Researcher: The surface this antibody Fv covers is mainly a set of strands on a polymer-forming cytoskeletal protein from Oceanidesulfovibrio.

Target: MAVKNDIHAFLGTGTSFEGTLRFQGMVRIDSKFEGTVESEGMLVLGEKAHIKGSVTVGQLVSAGTVDGELVATVSATLQKGSLFLGTLTTPTINMEEGARFEGRVIMNKEKPSDPVRPVSPGEGGDAFSSKEKKSWFKR

Starting Fv: VH: EVKLEESGGGLVQPGGSMKLSCVASGFSIKDKFMNWVRQSPEKGLDWVAEIFKINSNTVTHYAESVKGRFTISRDDSKNSVYLQMNNLRPEDTGIYYCTPFQDYPDYWGQGTLVTVSA VL: DVVMTQTPLSLPVSLGDQASISCRSSQSLLLSDGDNYLHWFLQKPGQSPKLLIYKASNRASGVPERFSGSGSGTDFTLKISRVEAEDLGVYFCSQSITYRYTFGGGTKLEIK

The predicted pose of the binder on its target:
Amino acid sequence: MAVKNDIHAFLGTGTSFEGTLRFQGMVRIDSKFEGTVESEGMLVLGEKAHIKGSVTVGQLVSAGTVDGELVATVSATLQKGSLFLGTLTTPTINMEEGARFEGRVIMNKEKPSDPVRPVSPGEGGDAFSSKEKKSWFKR
Amino acid sequence: EVKLEESGGGLVQPGGSMKLSCVASGFSIKDKFMNWVRQSPEKGLDWVAEIFKINSNTVTHYAESVKGRFTISRDDSKNSVYLQMNNLRPEDTGIYYCTPFQDYPDYWGQGTLVTVSA
Amino acid sequence: DVVMTQTPLSLPVSLGDQASISCRSSQSLLLSDGDNYLHWFLQKPGQSPKLLIYKASNRASGVPERFSGSGSGTDFTLKISRVEAEDLGVYFCSQSITYRYTFGGGTKLEIK
């Protein structure tokens, strides 16, 4: 572990920010942010945080609302009371009970299973001529 | 051999209830994004509901047209997915397919017909 | 919701012809991972849909090389280089960029 625990920036309640945020280390947001976040570090979202846009970080820890596309290259933790709307791409996700997720999860573990199953005579393949069935499946 | 078998469809009056089942074989639904998709001449293919797990937490999604009326559920020990449909309407009529859609579904069952008519 | 528009609705062909089907989305299907979350399916009469192309250009296993997908963002194309009888049916595009999956209205590929 080499995570620095110093907060490099804090966007407190009652603020609103729009733009691009690039950082190292840790940033905590407790307010509204719309735009792009780019970092290899850690983003911490408080309960009143509302992030809209595109986020790429190393680690996410969220008790707030995310609305958009987020990539967490190391891990994402969705805490109780949080809401995630949109697409989350991460190799590791920890979702606490009471977190809400309305969106897609893309875990970069492995390619989906190969759809090489033969089409059964009564399913999907019945309309094909017998000579053409092999062109749809590995021999 | 991958196989999905939907069942439980039939004729039902508006306002009625029905429960659909889908049994998967040849793969485990445990790590899959399992979905119900329906098809009718009027609306074509129409996504209905999705269920998957993150860790031990179950996540469900519903199309707006069925939210509050339909409930998707799963039983991993039986490798099965279910769709409880309540307060059915004529526009719910269609062939209901079970499919692991987000996993680039190349396997859909043959479907089960639901007809909602007076 | 993401609206998927397919053209043409009907595509009559002779066997051996090239066929081309268009799918347009109301918003970009390109995710920051570099992939387009657009998929193509074929549904034959009386059968369920079967995956042909995933993520715009990747042939599902066992799908003949005469099928190819292309495009990015909002405009996508499925091409069949030499139509065979087994290719006849209804083709659908679909998007999975959001959890509210949507489908195109379909394109019926049929003999002239």

H: and L: mark the heavy and light chains, each numbered sequentially; unprefixed residues are the target's. What touches what?

Modeller: CDR-H2 lies against Ile93, Met95, Phe101 and Val105, CDR-L3 meets Glu102 to Arg104, and CDR-L1 reaches Glu69. All structures and binding changes here are computed, not measured.

Researcher: Would a variant with L:Ser96→Asn and L:Tyr99→Lys beat the starting parent?

Modeller: Probably not; it is predicted to fall far short. In CDR-L3, the serine's backbone hydrogen-bonds to Arg104 and the tyrosine rests on Glu102 and Gly103. The variant has no reliable pose, so its contacts are unknown.

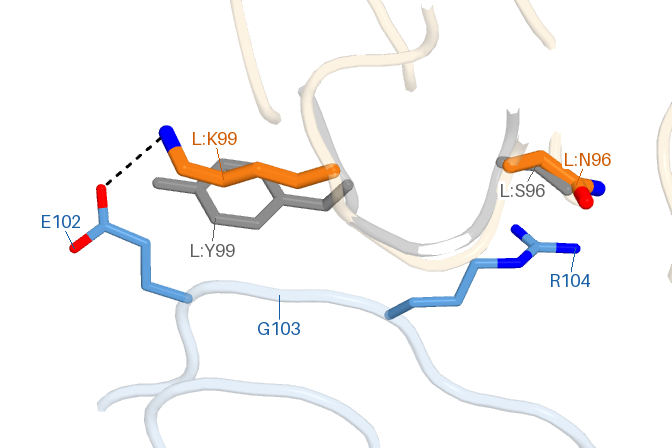
L:Ser96→Asn and L:Tyr99→Lys by Glu102, Gly103 and Arg104, with old side chains gray, new ones orange and target residues blue. These views use one predicted model apiece and draw its polar contacts as dashes; the description keeps to bonds found in a majority of the models.

Researcher: What's the likely effect of L:Asp33→Ala with L:Ser61→Glu?

Modeller: Likely no real change in binding, so the parent stays. The CDR-L1 aspartate only grazes Glu69, and alanine makes no lasting contact. In CDR-L2, position 61 trades Asp114 and Pro115 for Val119, suggesting those contacts are replaceable.

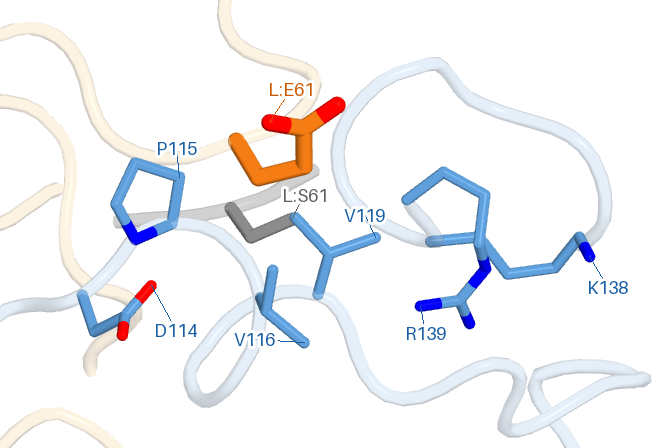
L:Ser61→Glu with Asp114, Pro115, Val116, Val119, Lys138 and Arg139.

Researcher: Which way do H:Phe33→Ala and H:Tyr104→Gly shift affinity?

Modeller: Downward, by prediction. The CDR-H1 ring leaves Val105, the CDR-H3 ring leaves Pro112, and the Fv binds in a different pose. Their small replacements hardly reach the target.

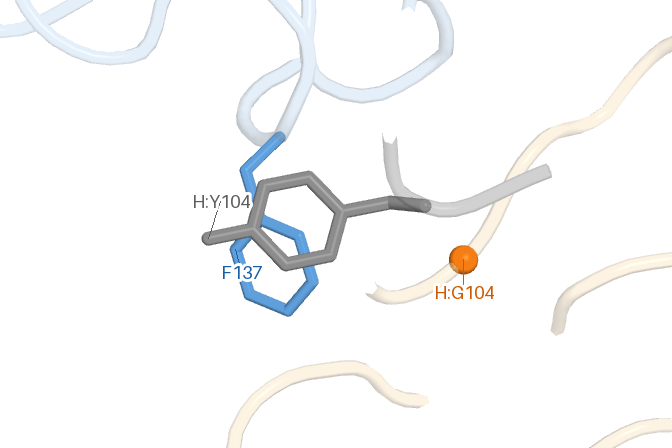
H:Tyr104→Gly with Phe137, the old binder overlaid on the new pose.

Researcher: Would H:Asn57→Val with H:Tyr104→His outdo the parent?

Modeller: Most likely, yes, and this becomes the parent. In CDR-H2, valine replaces a hydrogen bond to Met95's backbone with packing on that residue, plausibly suiting its nonpolar side chain. Histidine gives up Pro112, while L:Tyr99 gains a hydrogen bond to Glu102. Either substitution could be responsible.

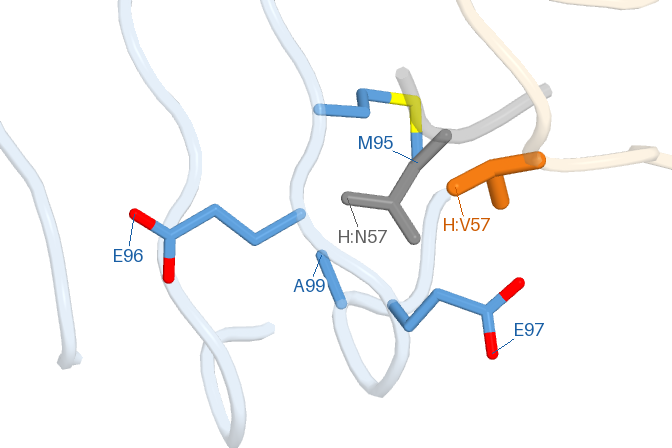
H:Asn57→Val with Met95, Glu96, Glu97 and Ala99.

Researcher: What should we expect from H:Asp31→Ser, H:Tyr107→Gln, L:Ser32→Ile and L:Tyr101→Phe together?

Modeller: Likely a gain in binding; all four carry forward. In CDR-L1, isoleucine loses serine's side-chain hydrogen bond to Glu69, keeps the backbone one, and nestles against Ser54, Glu69 and Val71. That broader packing may help, though this round cannot isolate it. L:Phe101 lets go of Arg104 here, and neither heavy position holds the target before or after.

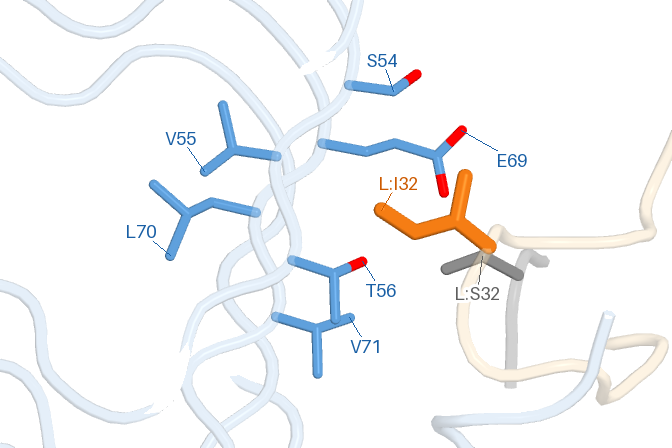
L:Ser32→Ile with Ser54, Val55, Thr56, Glu69, Leu70 and Val71.

Researcher: Predict the direction for L:Ser96→Asp.

Modeller: Downward; affinity likely drops sharply. Serine hydrogen-bonds to Arg104 through both backbone and side chain. Aspartate keeps the backbone bond and forms a salt bridge, but the pose shifts and H:Phe101 loses Arg104. I infer that a small side chain matters more here than complementary charge.

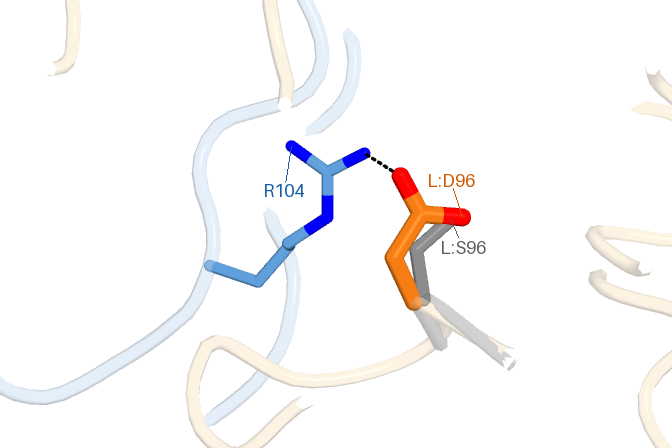
L:Ser96→Asp with Arg104, the old binder overlaid on the new pose.

Researcher: Would H:Asp103→Asn with H:Gln107→Tyr bind better than the parent?

Modeller: Probably not; they are predicted to be even, and the parent stays. In CDR-H3, asparagine exchanges a faint Arg104 contact for a hydrogen bond to Asn108. Tyrosine, unlike glutamine, lies along Ser113 to Val116 and bonds to the backbone there. Those additions bring no evident net benefit.

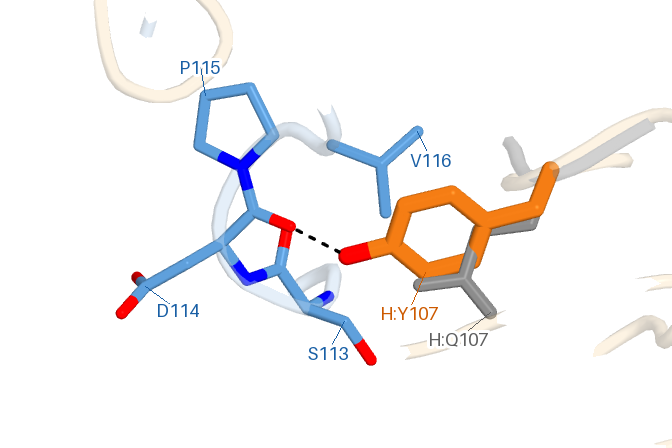
H:Gln107→Tyr with Ser113, Asp114, Pro115 and Val116, the old binder overlaid on the new pose.

Researcher: What's the likely effect of H:Lys32→Asp with H:His104→Gly?

Modeller: Likely stronger binding, making this the parent. The pose shifts, but neither position steadily touches the target before or after, so contacts don't explain it. Glycine's success in this setting points toward H:Phe33→Ala as the cause of the earlier loss.

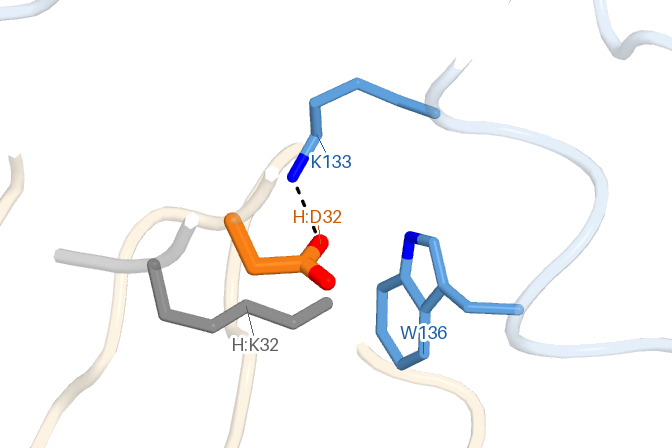
H:Lys32→Asp with Lys133 and Trp136.

Researcher: Which way does H:Pro100→Met move affinity?

Modeller: Upward, by prediction, and it is kept. Neither residue makes lasting target contact. Removing proline's backbone constraint at the base of CDR-H3 might let the loop settle differently, but that is conjecture.

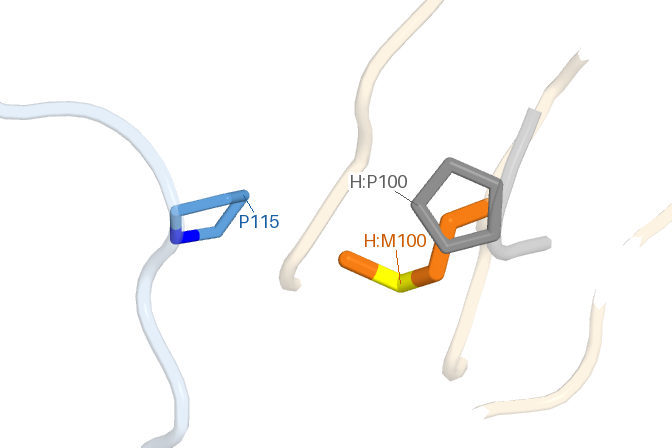
H:Pro100→Met with Pro115, the old binder overlaid on the new pose.

Researcher: Would H:Phe33→Val beat that parent?

Modeller: Probably not; predicted binding is far weaker. Phenylalanine packs against Val105, whereas valine loses touch, and framework residue H:His61 slips from Gly103 to Phe101. Being hydrophobic seems insufficient without the ring's reach.

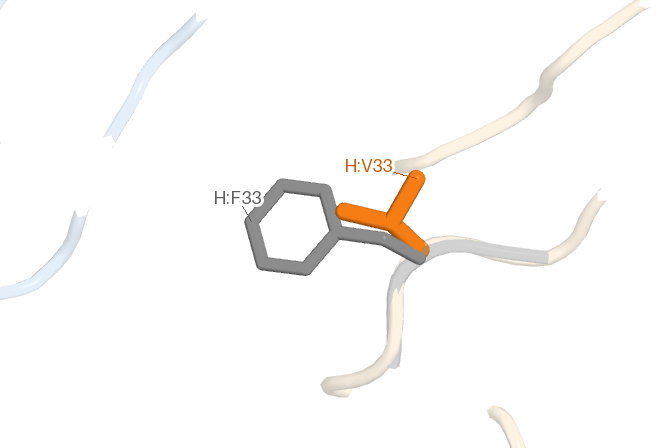
H:Phe33→Val, the old binder overlaid on the new pose, with no target residue close enough to draw.

Researcher: What is expected of L:Ser96→Asn with L:Tyr99→Phe?

Modeller: Likely a large loss in binding. Asparagine retains both hydrogen bonds to Arg104. Phenylalanine, lacking the hydroxyl, loses the bond and packing with Glu102 and keeps only Gly103. That loss or extra bulk at position 96 could explain it.

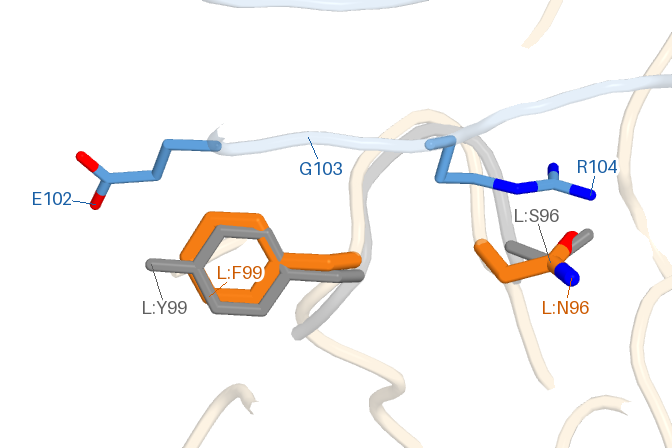
L:Ser96→Asn and L:Tyr99→Phe with Glu102, Gly103 and Arg104, the old binder overlaid on the new pose.

Researcher: Predict the direction for H:Asn55→Ile with H:Asp103→Arg.

Modeller: Downward; affinity likely falls steeply, and no dependable pose emerges. In the parent, the asparagine hydrogen-bonds to Met95's backbone and the aspartate forms a salt bridge with Arg104. Isoleucine's side chain cannot hydrogen-bond, and arginine may repel Arg104.

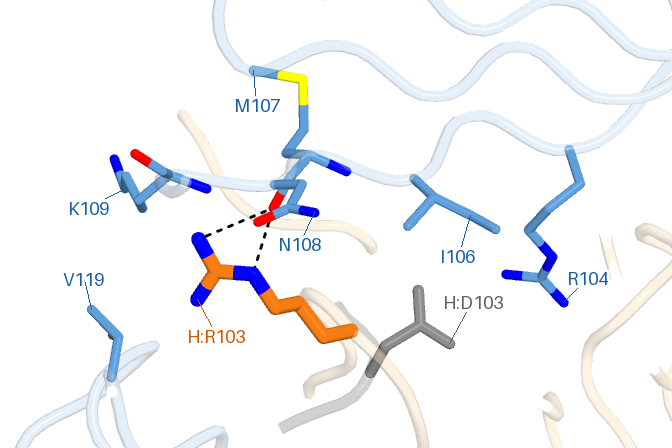
H:Asp103→Arg with Arg104, Ile106, Met107, Asn108, Lys109 and Val119.

Researcher: Would H:Phe33→Ile, H:Asp106→Tyr, H:Gln107→Met and L:Ser61→Val together surpass the parent?

Modeller: Probably not; the prediction is far worse. Isoleucine only brushes Arg104 and Val105, and H:His61 loses Glu102 and Gly103. The other three positions have little or no contact either way. The missing ring is my suspect, given the valine result.

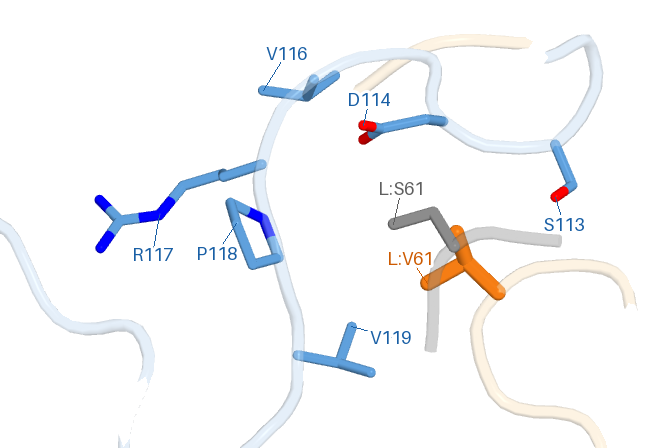
L:Ser61→Val with Ser113, Asp114, Val116, Arg117, Pro118 and Val119.

Researcher: What's the likely effect of H:Ser56→Ala, H:Gln107→Tyr, L:Ile32→Ser and L:Tyr37→Asp?

Modeller: Likely much weaker binding. Alanine loses a hydrogen bond to Glu97, and serine gives up isoleucine's fit against Ser54, Glu69 and Val71. L:Asp37 abandons Ile106 for a salt bridge with Arg104, while H:Asp103 loses its own. Position 107 stays out of contact. No single cause can be separated.

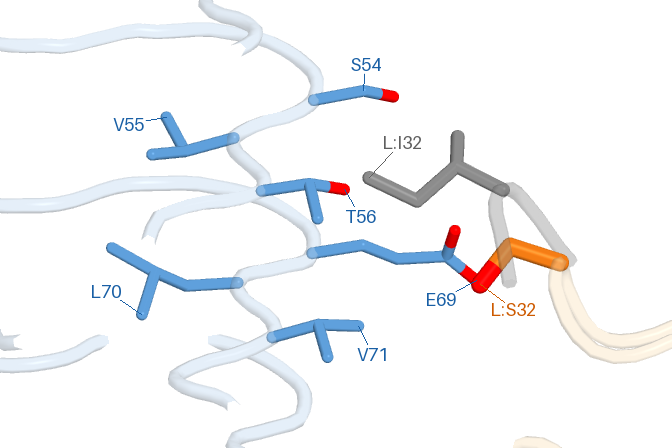
L:Ile32→Ser with Ser54, Val55, Thr56, Glu69, Leu70 and Val71.

Researcher: Which way do H:Ile54→Trp and H:Gln102→Asn shift affinity?

Modeller: Strongly downward, by prediction. Tryptophan keeps isoleucine's contacts with Ile93 and Met95 but loses Asn94, and neighbouring H:Asn55 loses its Met95 bond, perhaps because the larger ring displaces CDR-H2. H:Asn102 adds only glancing contacts where glutamine has no steady ones.

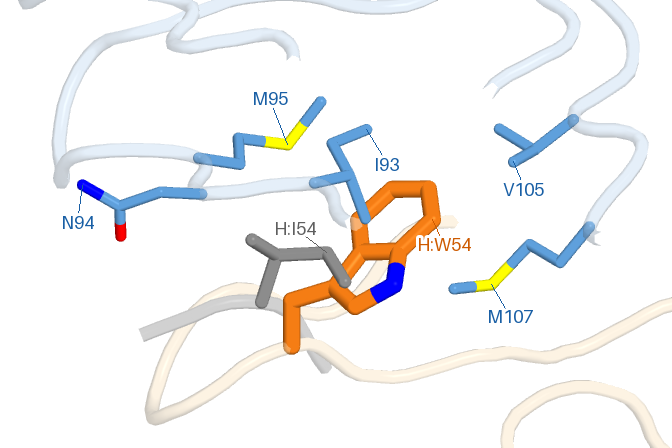
H:Ile54→Trp with Ile93, Asn94, Met95, Val105 and Met107.

Researcher: Which design is best overall?

Modeller: The parent from the H:Pro100→Met round, predicted to bind far better than the start, with a confidently modelled interface. It carries H:Asp31→Ser, H:Lys32→Asp, H:Asn57→Val, H:Pro100→Met, H:Tyr104→Gly, H:Tyr107→Gln, L:Ser32→Ile and L:Tyr101→Phe.

Its sequence: VH: EVKLEESGGGLVQPGGSMKLSCVASGFSIKSDFMNWVRQSPEKGLDWVAEIFKINSVTVTHYAESVKGRFTISRDDSKNSVYLQMNNLRPEDTGIYYCTMFQDGPDQWGQGTLVTVSA VL: DVVMTQTPLSLPVSLGDQASISCRSSQSLLLIDGDNYLHWFLQKPGQSPKLLIYKASNRASGVPERFSGSGSGTDFTLKISRVEAEDLGVYFCSQSITYRFTFGGGTKLEIK

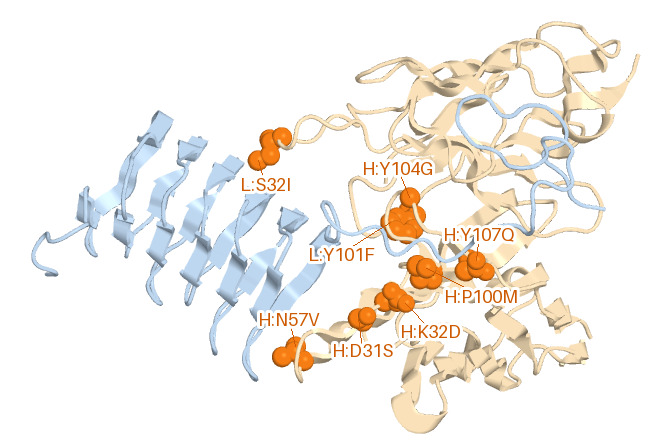
The whole final complex, target pale blue and binder pale orange, with side chains that differ from the start as orange spheres.

Researcher: What does this target want from a binder?

Modeller: The predictions favor aromatic H:Phe33 and H:Phe52 on Val105, and modest aliphatic H:Ile54 and H:Val57 around Met95, with polar H:Asn55 and H:Ser56 bonding to Met95's backbone and Glu97. H:His61 and L:Tyr99 cover Glu102 and Gly103. Arg104 takes small L:Ser96, acidic H:Asp103 and L:Phe101, which touches it again in this design. L:Ile32 by Val71 and L:Tyr37 on Ile106 supply further packing.

They disfavor shrinking H:Phe33 or enlarging L:Ser96, even to gain a salt bridge. With less certainty, since these come in combinations, they also argue against bulk at H:54, positive charge at H:103 and removing the hydrogen-bonding groups of H:Asn55 or L:Tyr99.